The target is a YCII-related protein from Alphaproteobacteria.

Target sequence: MHYALLIHEPEAESYPEGEASPSWHAILDAHGQYGMQMGEAGVFVGGAGLKSATTATTVRVTPSGRTVHDGPFAETREQLGGLYMIDVPDLDAAIDWAKRLPIARNGSIEIRPMLPPPPQG

Starting nanobody, numbered sequentially along the chain: QVKLEESGGGLVQAGGSLRLSCAASERIDETASVAWFRQAPGAEREFVAVILFFFGLIYYADSVKGRFTISRDNAKVTVYLQMNNLKREDTAVYFCAVAGPGGFSSKPEKYDYWGQGTQVTVSS

Nothing here is measured: all structures and effects on binding are computed predictions.

## Design 1

Variant F55L/F104I, modelled against the target: a large loss in affinity. No reliable pose emerges. In the starting binder, Phe55 in CDR2 lies against target Ala48 and Gly49, and Phe104 in CDR3 covers target Gly35, Met36 and Phe44. Smaller, branched side chains may cover these glycine-containing surfaces poorly.

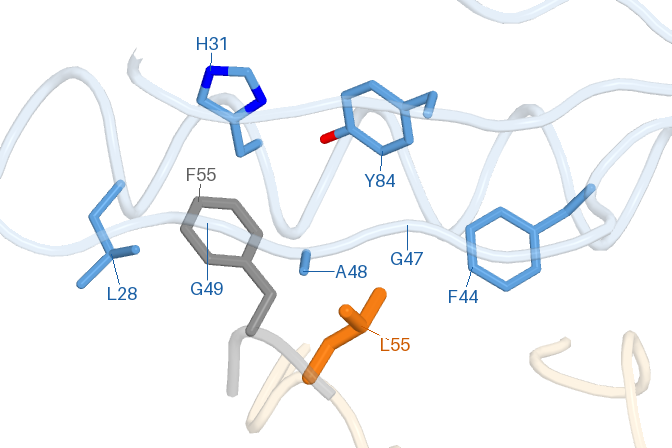
F55L near target Ala48 and Gly49, with the old side chain gray, the new one orange and target residues blue. Each close-up shows one of several predicted models, with close polar atoms joined by dashes; the discussion ignores those that don't recur across predictions.

## Design 2

Should F54S, F55M and I58T be adopted, the target is predicted to be held more tightly. In CDR2, Ser54 hydrogen-bonds to the backbone of target Gly47, which Phe54 only grazed. Flexible Met55 keeps target Ala48 and trades Gly49 for Gly47 and Tyr84. Thr58, like Ile58, just brushes target Gly32. The changes at 54 and 55 plausibly suit this strand better. This becomes the working design.

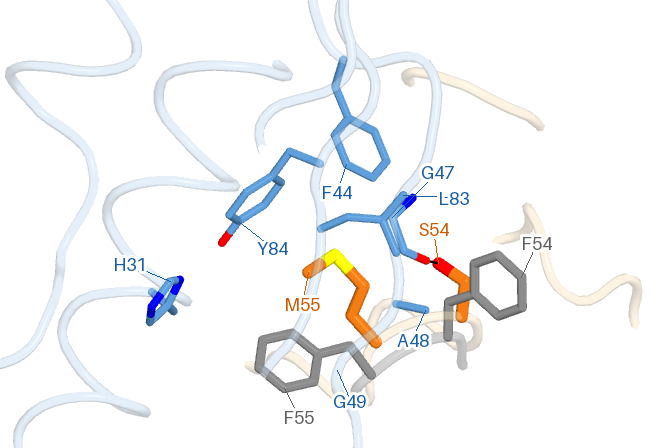
F55M and F54S beside target Gly47, Ala48 and Tyr84.

## Design 3

Against the target, the F104R/S105E/K107R variant is predicted to perform far worse than the working design. Its placement is uncertain. Arginine replaces a CDR3 ring resting on target Gly35 and Met36, while Glu105 may repel target Glu40, which Ser105 hydrogen-bonded. Arg107 retains the charge that paired Lys107 with Glu40.

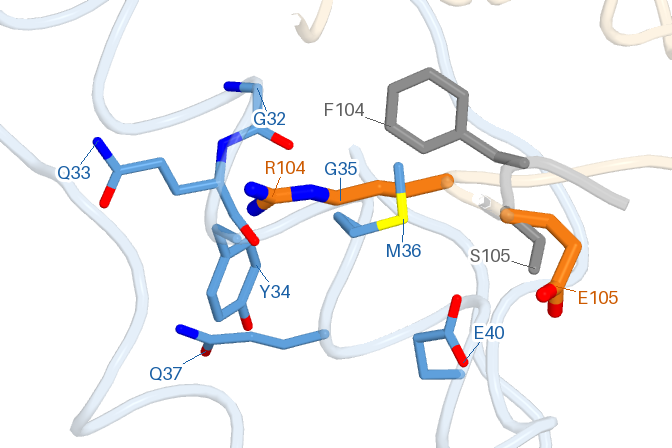
F104R and S105E, laid onto the earlier pose, near target Gly35, Met36 and Glu40.

## Design 4

Variant L52Y/S54F/Y59R, modelled against the target: a steep drop in affinity. No dependable complex forms. These CDR2 mutations enlarge the leucine touching target Phe44, remove the hydroxyl bonded to target Gly47, and put a charge where Tyr59 meets target Gln33 and Met36. Any could contribute.

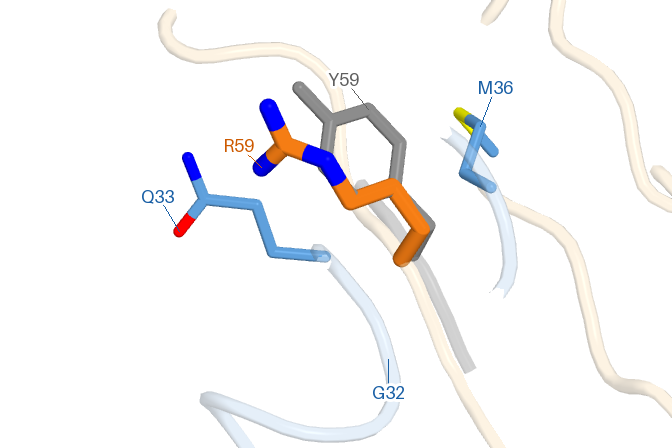
Y59R near target Gly32, Gln33 and Met36.

## Design 5

With Y59F, G102L and S105D, the target is expected to be held more weakly. Phe59 preserves the tyrosine's contacts, and Leu102 in CDR3 reaches target Val45. However, Asp105 loses the hydrogen bond to target Glu40, and binder Ser106 and Lys107 lose their bonds to it too. Repulsion between the two acids is a plausible cause.

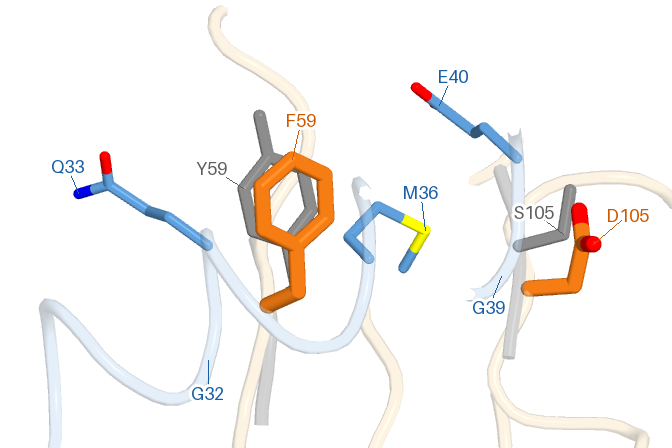
Y59F and S105D beside target Gln33, Met36 and Glu40.

## Design 6

The T31N/P108E variant is predicted to perform on par with the working design. Asn31 in CDR1 skims target Val45, Gly46 and Gly47, where threonine had no lasting contact. CDR3 position 108 stays off the target. Neither mutation is kept.

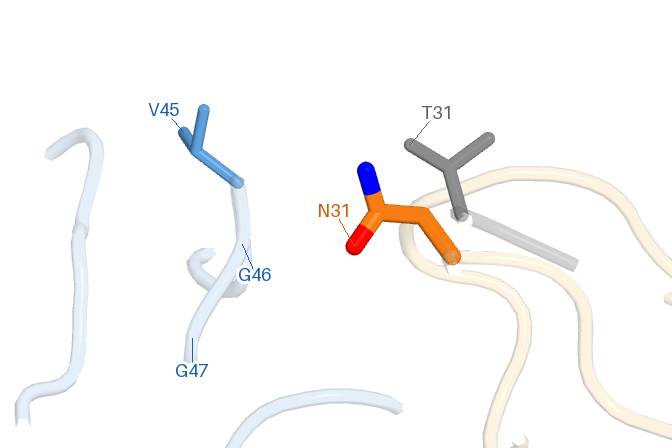
T31N near target Val45, Gly46 and Gly47.

## Design 7

Variant L57F/Y59A/G102I, modelled against the target: a large loss in affinity. The pose is unresolved. Phenylalanine may crowd the spot where binder Leu57 meets target His31 and Tyr84, alanine removes the ring against target Gln33 and Met36, and isoleucine could restrict CDR3.

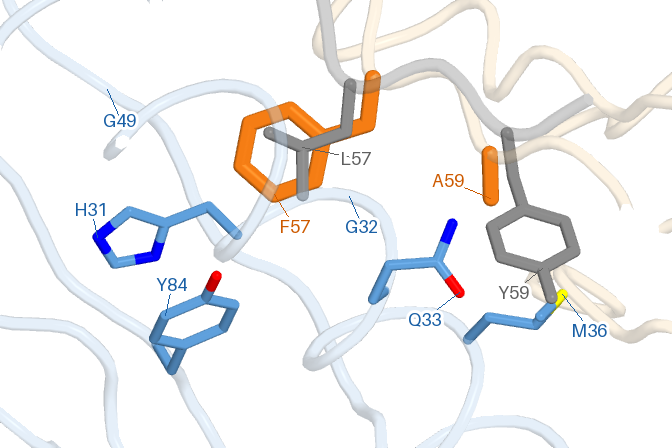
L57F and Y59A near target His31, Gln33, Met36 and Tyr84.

## Design 8

Should S54F, M55F and P108E be adopted, the predicted hold on the target is much weaker. No trustworthy pose remains. Restoring both phenylalanines removes the hydroxyl bonded to target Gly47 and the flexible chain reaching target Tyr84. Yet the starting binder docks with both rings, so those losses do not fully explain the result.

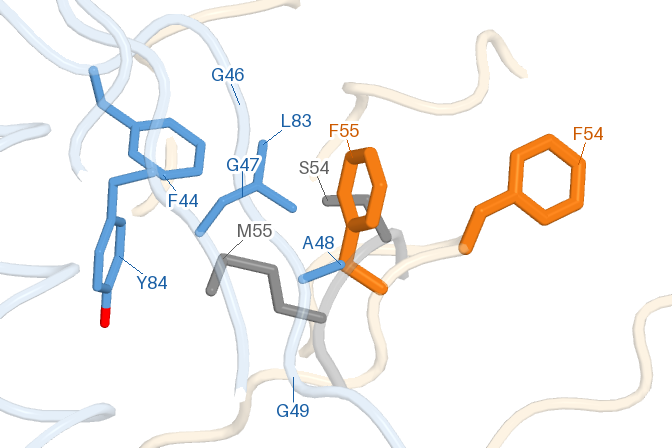
M55F and S54F near target Gly47, Ala48 and Tyr84.

## Design 9

The L52F/T58A/Y59Q variant is predicted to perform worse than the working design. Phe52 extends from target Phe44 to Gly46 and Gly47, Gln59 adds target Gly32 to Gln33 and Met36, and Ala58 remains marginal. Binder framework Phe47 also meets Met36. These extra contacts do not explain the decline, though glutamine may cover methionine less well than a ring.

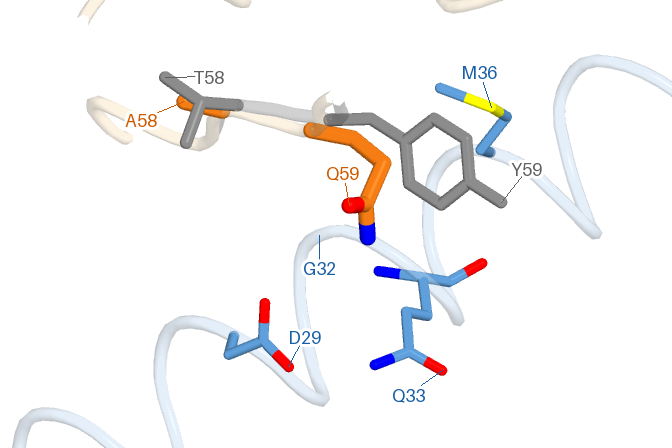
Y59Q and T58A beside target Gly32, Gln33 and Met36.

## Design 10

Variant T58R/F104Y/S105R, modelled against the target: a loss in affinity. Tyr104 keeps the packing on target Gly35 and Met36 and hydrogen-bonds to the Gly32 backbone, while Arg58 hardly engages. Arg105 bonds to the backbone of target Gly39 instead of to Glu40, and binder Lys107 loses its salt bridge. The new bonds may not repay those lost.

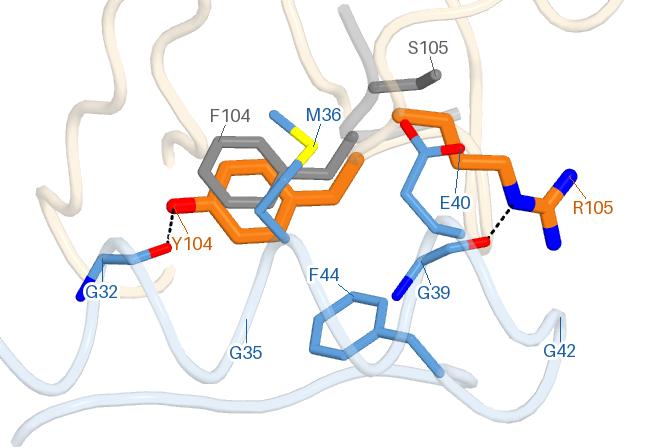
F104Y and S105R near target Gly32, Met36, Gly39 and Glu40.

## Design 11

With S106Y and K107Y, a weaker hold on the target is expected. Both CDR3 tyrosines hydrogen-bond to target Glu40, and Tyr106 leans on target Met36. They replace a backbone hydrogen bond and a salt bridge to Glu40, and bulky, neutral rings may be poorer partners for this acid.

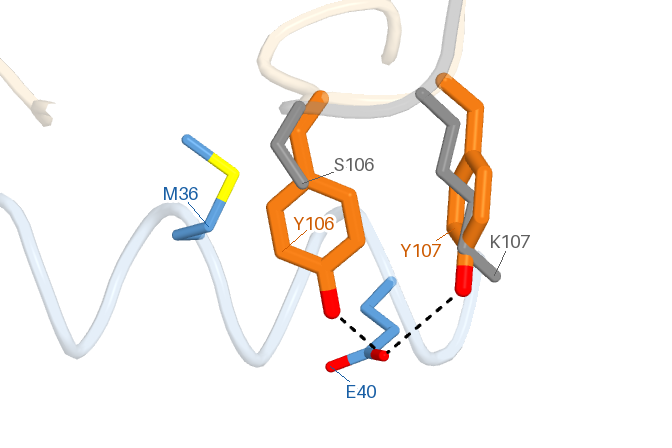
S106Y and K107Y beside target Met36 and Glu40.

## Design 12

Against the target, the S54R/L57H/Y59T variant is predicted to fall far below the working design. It finds no convincing pose. CDR2 loses its small hydrogen-bonding partner for target Gly47, its aliphatic contact with His31 and Tyr84, and its ring against Gln33 and Met36, probably too much at once.

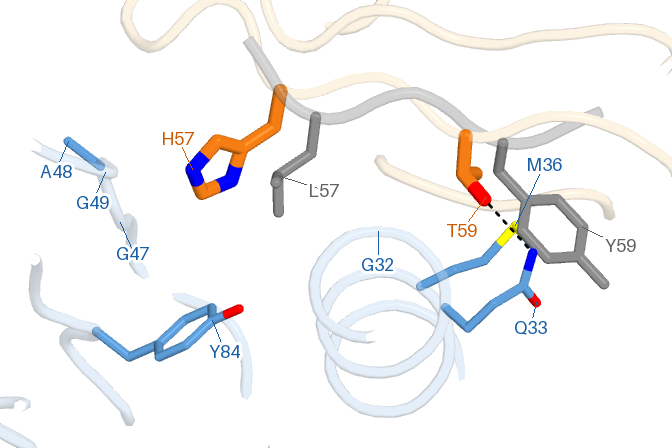
Y59T and L57H near target Gln33, Met36 and Tyr84.

## Design 13

Variant A32S/G103I/K107R, modelled against the target: a gain in affinity. Arg107 still rests against target Glu40 but without the salt bridge, and binder Leu57 picks up target Gly32. Neither Ser32 in CDR1 nor Ile103 in CDR3 makes a persistent contact, so the benefit may come indirectly through loop shape. All three mutations enter the working design.

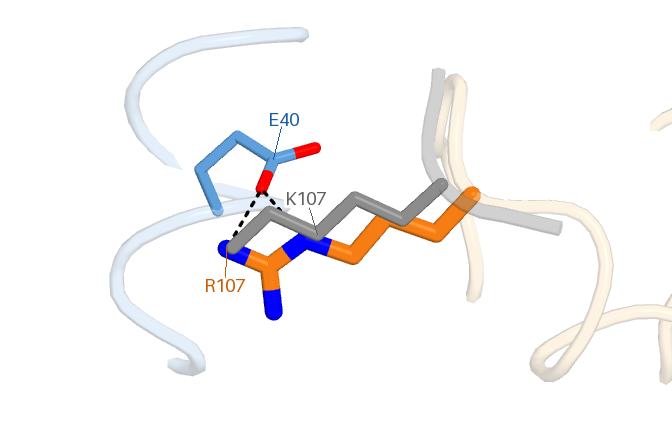
K107R beside target Glu40.

## Design 14

Should F104P and S106N be adopted, the target is predicted to be held far more weakly. Docking is unreliable. Proline removes the aromatic cover over target Gly35, Met36 and Phe44 and constrains the CDR3 backbone. That seems the likelier cause, since Ser106 by now only brushes target Met36 and Glu40.

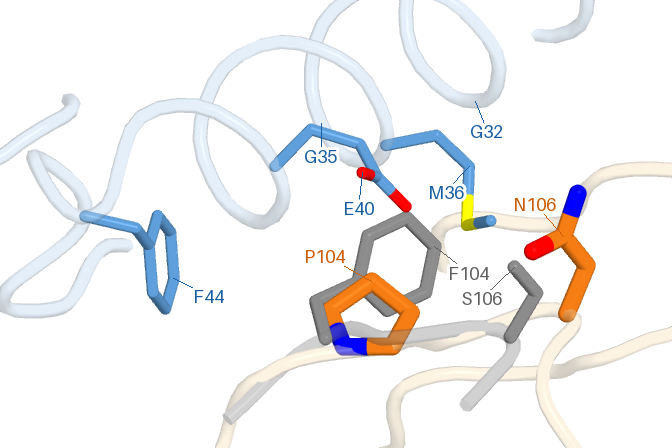
F104P and S106N near target Gly35, Met36, Glu40 and Phe44.

## Design 15

The M55N/T58L/S105L variant is predicted to perform much worse than the working design. No credible pose appears. Binder Thr58 and Ser105 make only glancing contacts, whereas Met55 spans target Phe44, Gly47, Ala48 and Tyr84. Short, polar asparagine probably suits that patch poorly.

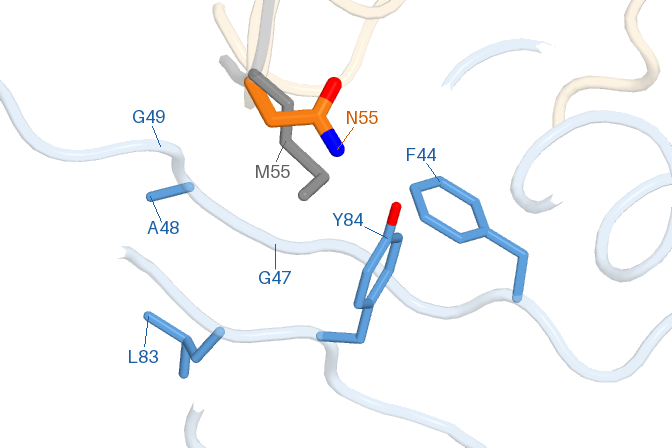
M55N, laid onto the earlier pose, near target Phe44, Gly47, Ala48 and Tyr84.

## Design 16

Variant E30S/T31N/F53L, modelled against the target: higher affinity. Asn31 now hydrogen-bonds to the backbone of target Val45, and binder Leu57 shifts from target Gly32 to Tyr84. Positions 30 in CDR1 and 53 in CDR2 stay off the target. T31N brought no gain alongside P108E, so its value may depend on context. The working design takes all three mutations.

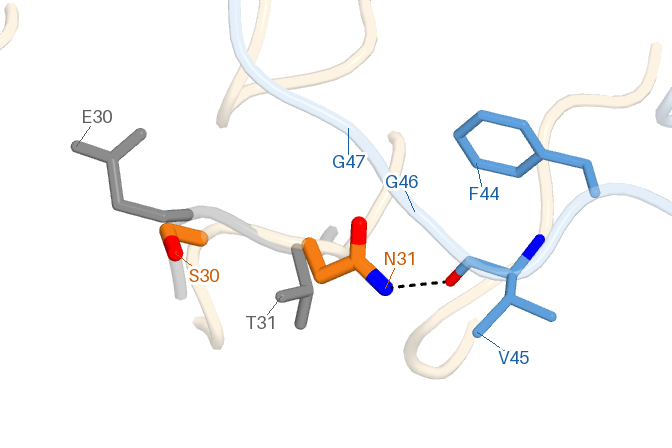
T31N and E30S near target Val45 and Gly46.

## Design 17

With N31R and L57I, a tighter hold on the target is predicted. Ile57 keeps target His31 and exchanges Tyr84 for Gly32, while binder Ser54 gains a backbone-to-backbone hydrogen bond with target Gly49. Arg31 gives up the bond to target Val45, and framework Lys65 loses its salt bridge to target Asp29. Better seating of CDR2 may outweigh those losses. Both mutations are kept.

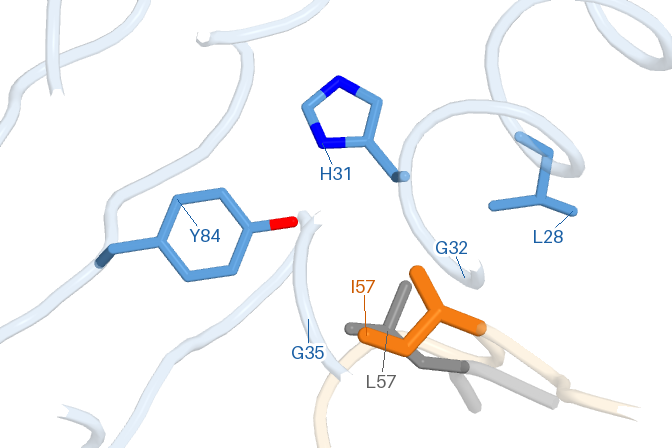
L57I beside target His31, Gly32 and Tyr84.

## What the predictions favor

Design 17 is the best overall, with a confidently modelled interface and predicted binding far better than the start. It carries E30S, T31R, A32S, F53L, F54S, F55M, L57I, I58T, G103I and K107R.

Final sequence: QVKLEESGGGLVQAGGSLRLSCAASERIDSRSSVAWFRQAPGAEREFVAVILLSMGITYYADSVKGRFTISRDNAKVTVYLQMNNLKREDTAVYFCAVAGPGIFSSRPEKYDYWGQGTQVTVSS

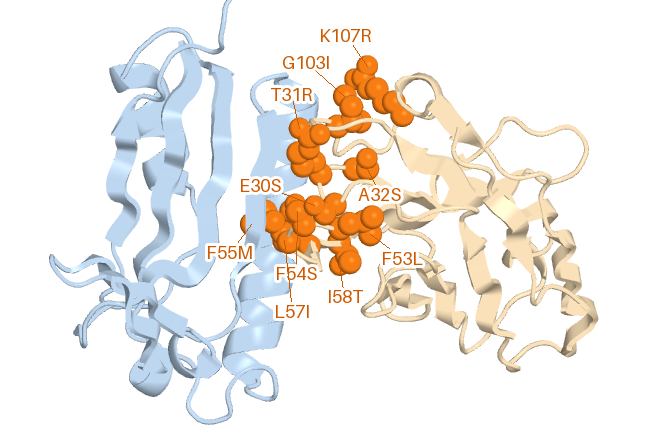
The final complex, with the target pale blue, the binder pale orange and side chains differing from the start as orange spheres.

Because mutations came in groups, individual preferences are inferences. Along the target's strand, the predictions favor a small polar residue at binder position 54, with serine bonding to the Gly47 and Gly49 backbones, and flexible, nonpolar Met55 over Gly47, Ala48 and Tyr84. Along the helix, they favor aliphatic Ile57 against His31 and Gly32, and aromatic Tyr59 against Gln33 and Met36. Binder Leu52 meets target Phe44, while binder Phe104 links that residue with Gly35 and Met36.

The predictions disfavor variants that put bulk back at 54, shorten 55, place a ring at 57, or remove the ring at 59 or 104. Acids at 105, next to target Glu40, also appear only in poorer designs. Salt bridges to target Asp29 and Glu40 seem dispensable when close packing and backbone hydrogen bonds carry the interface.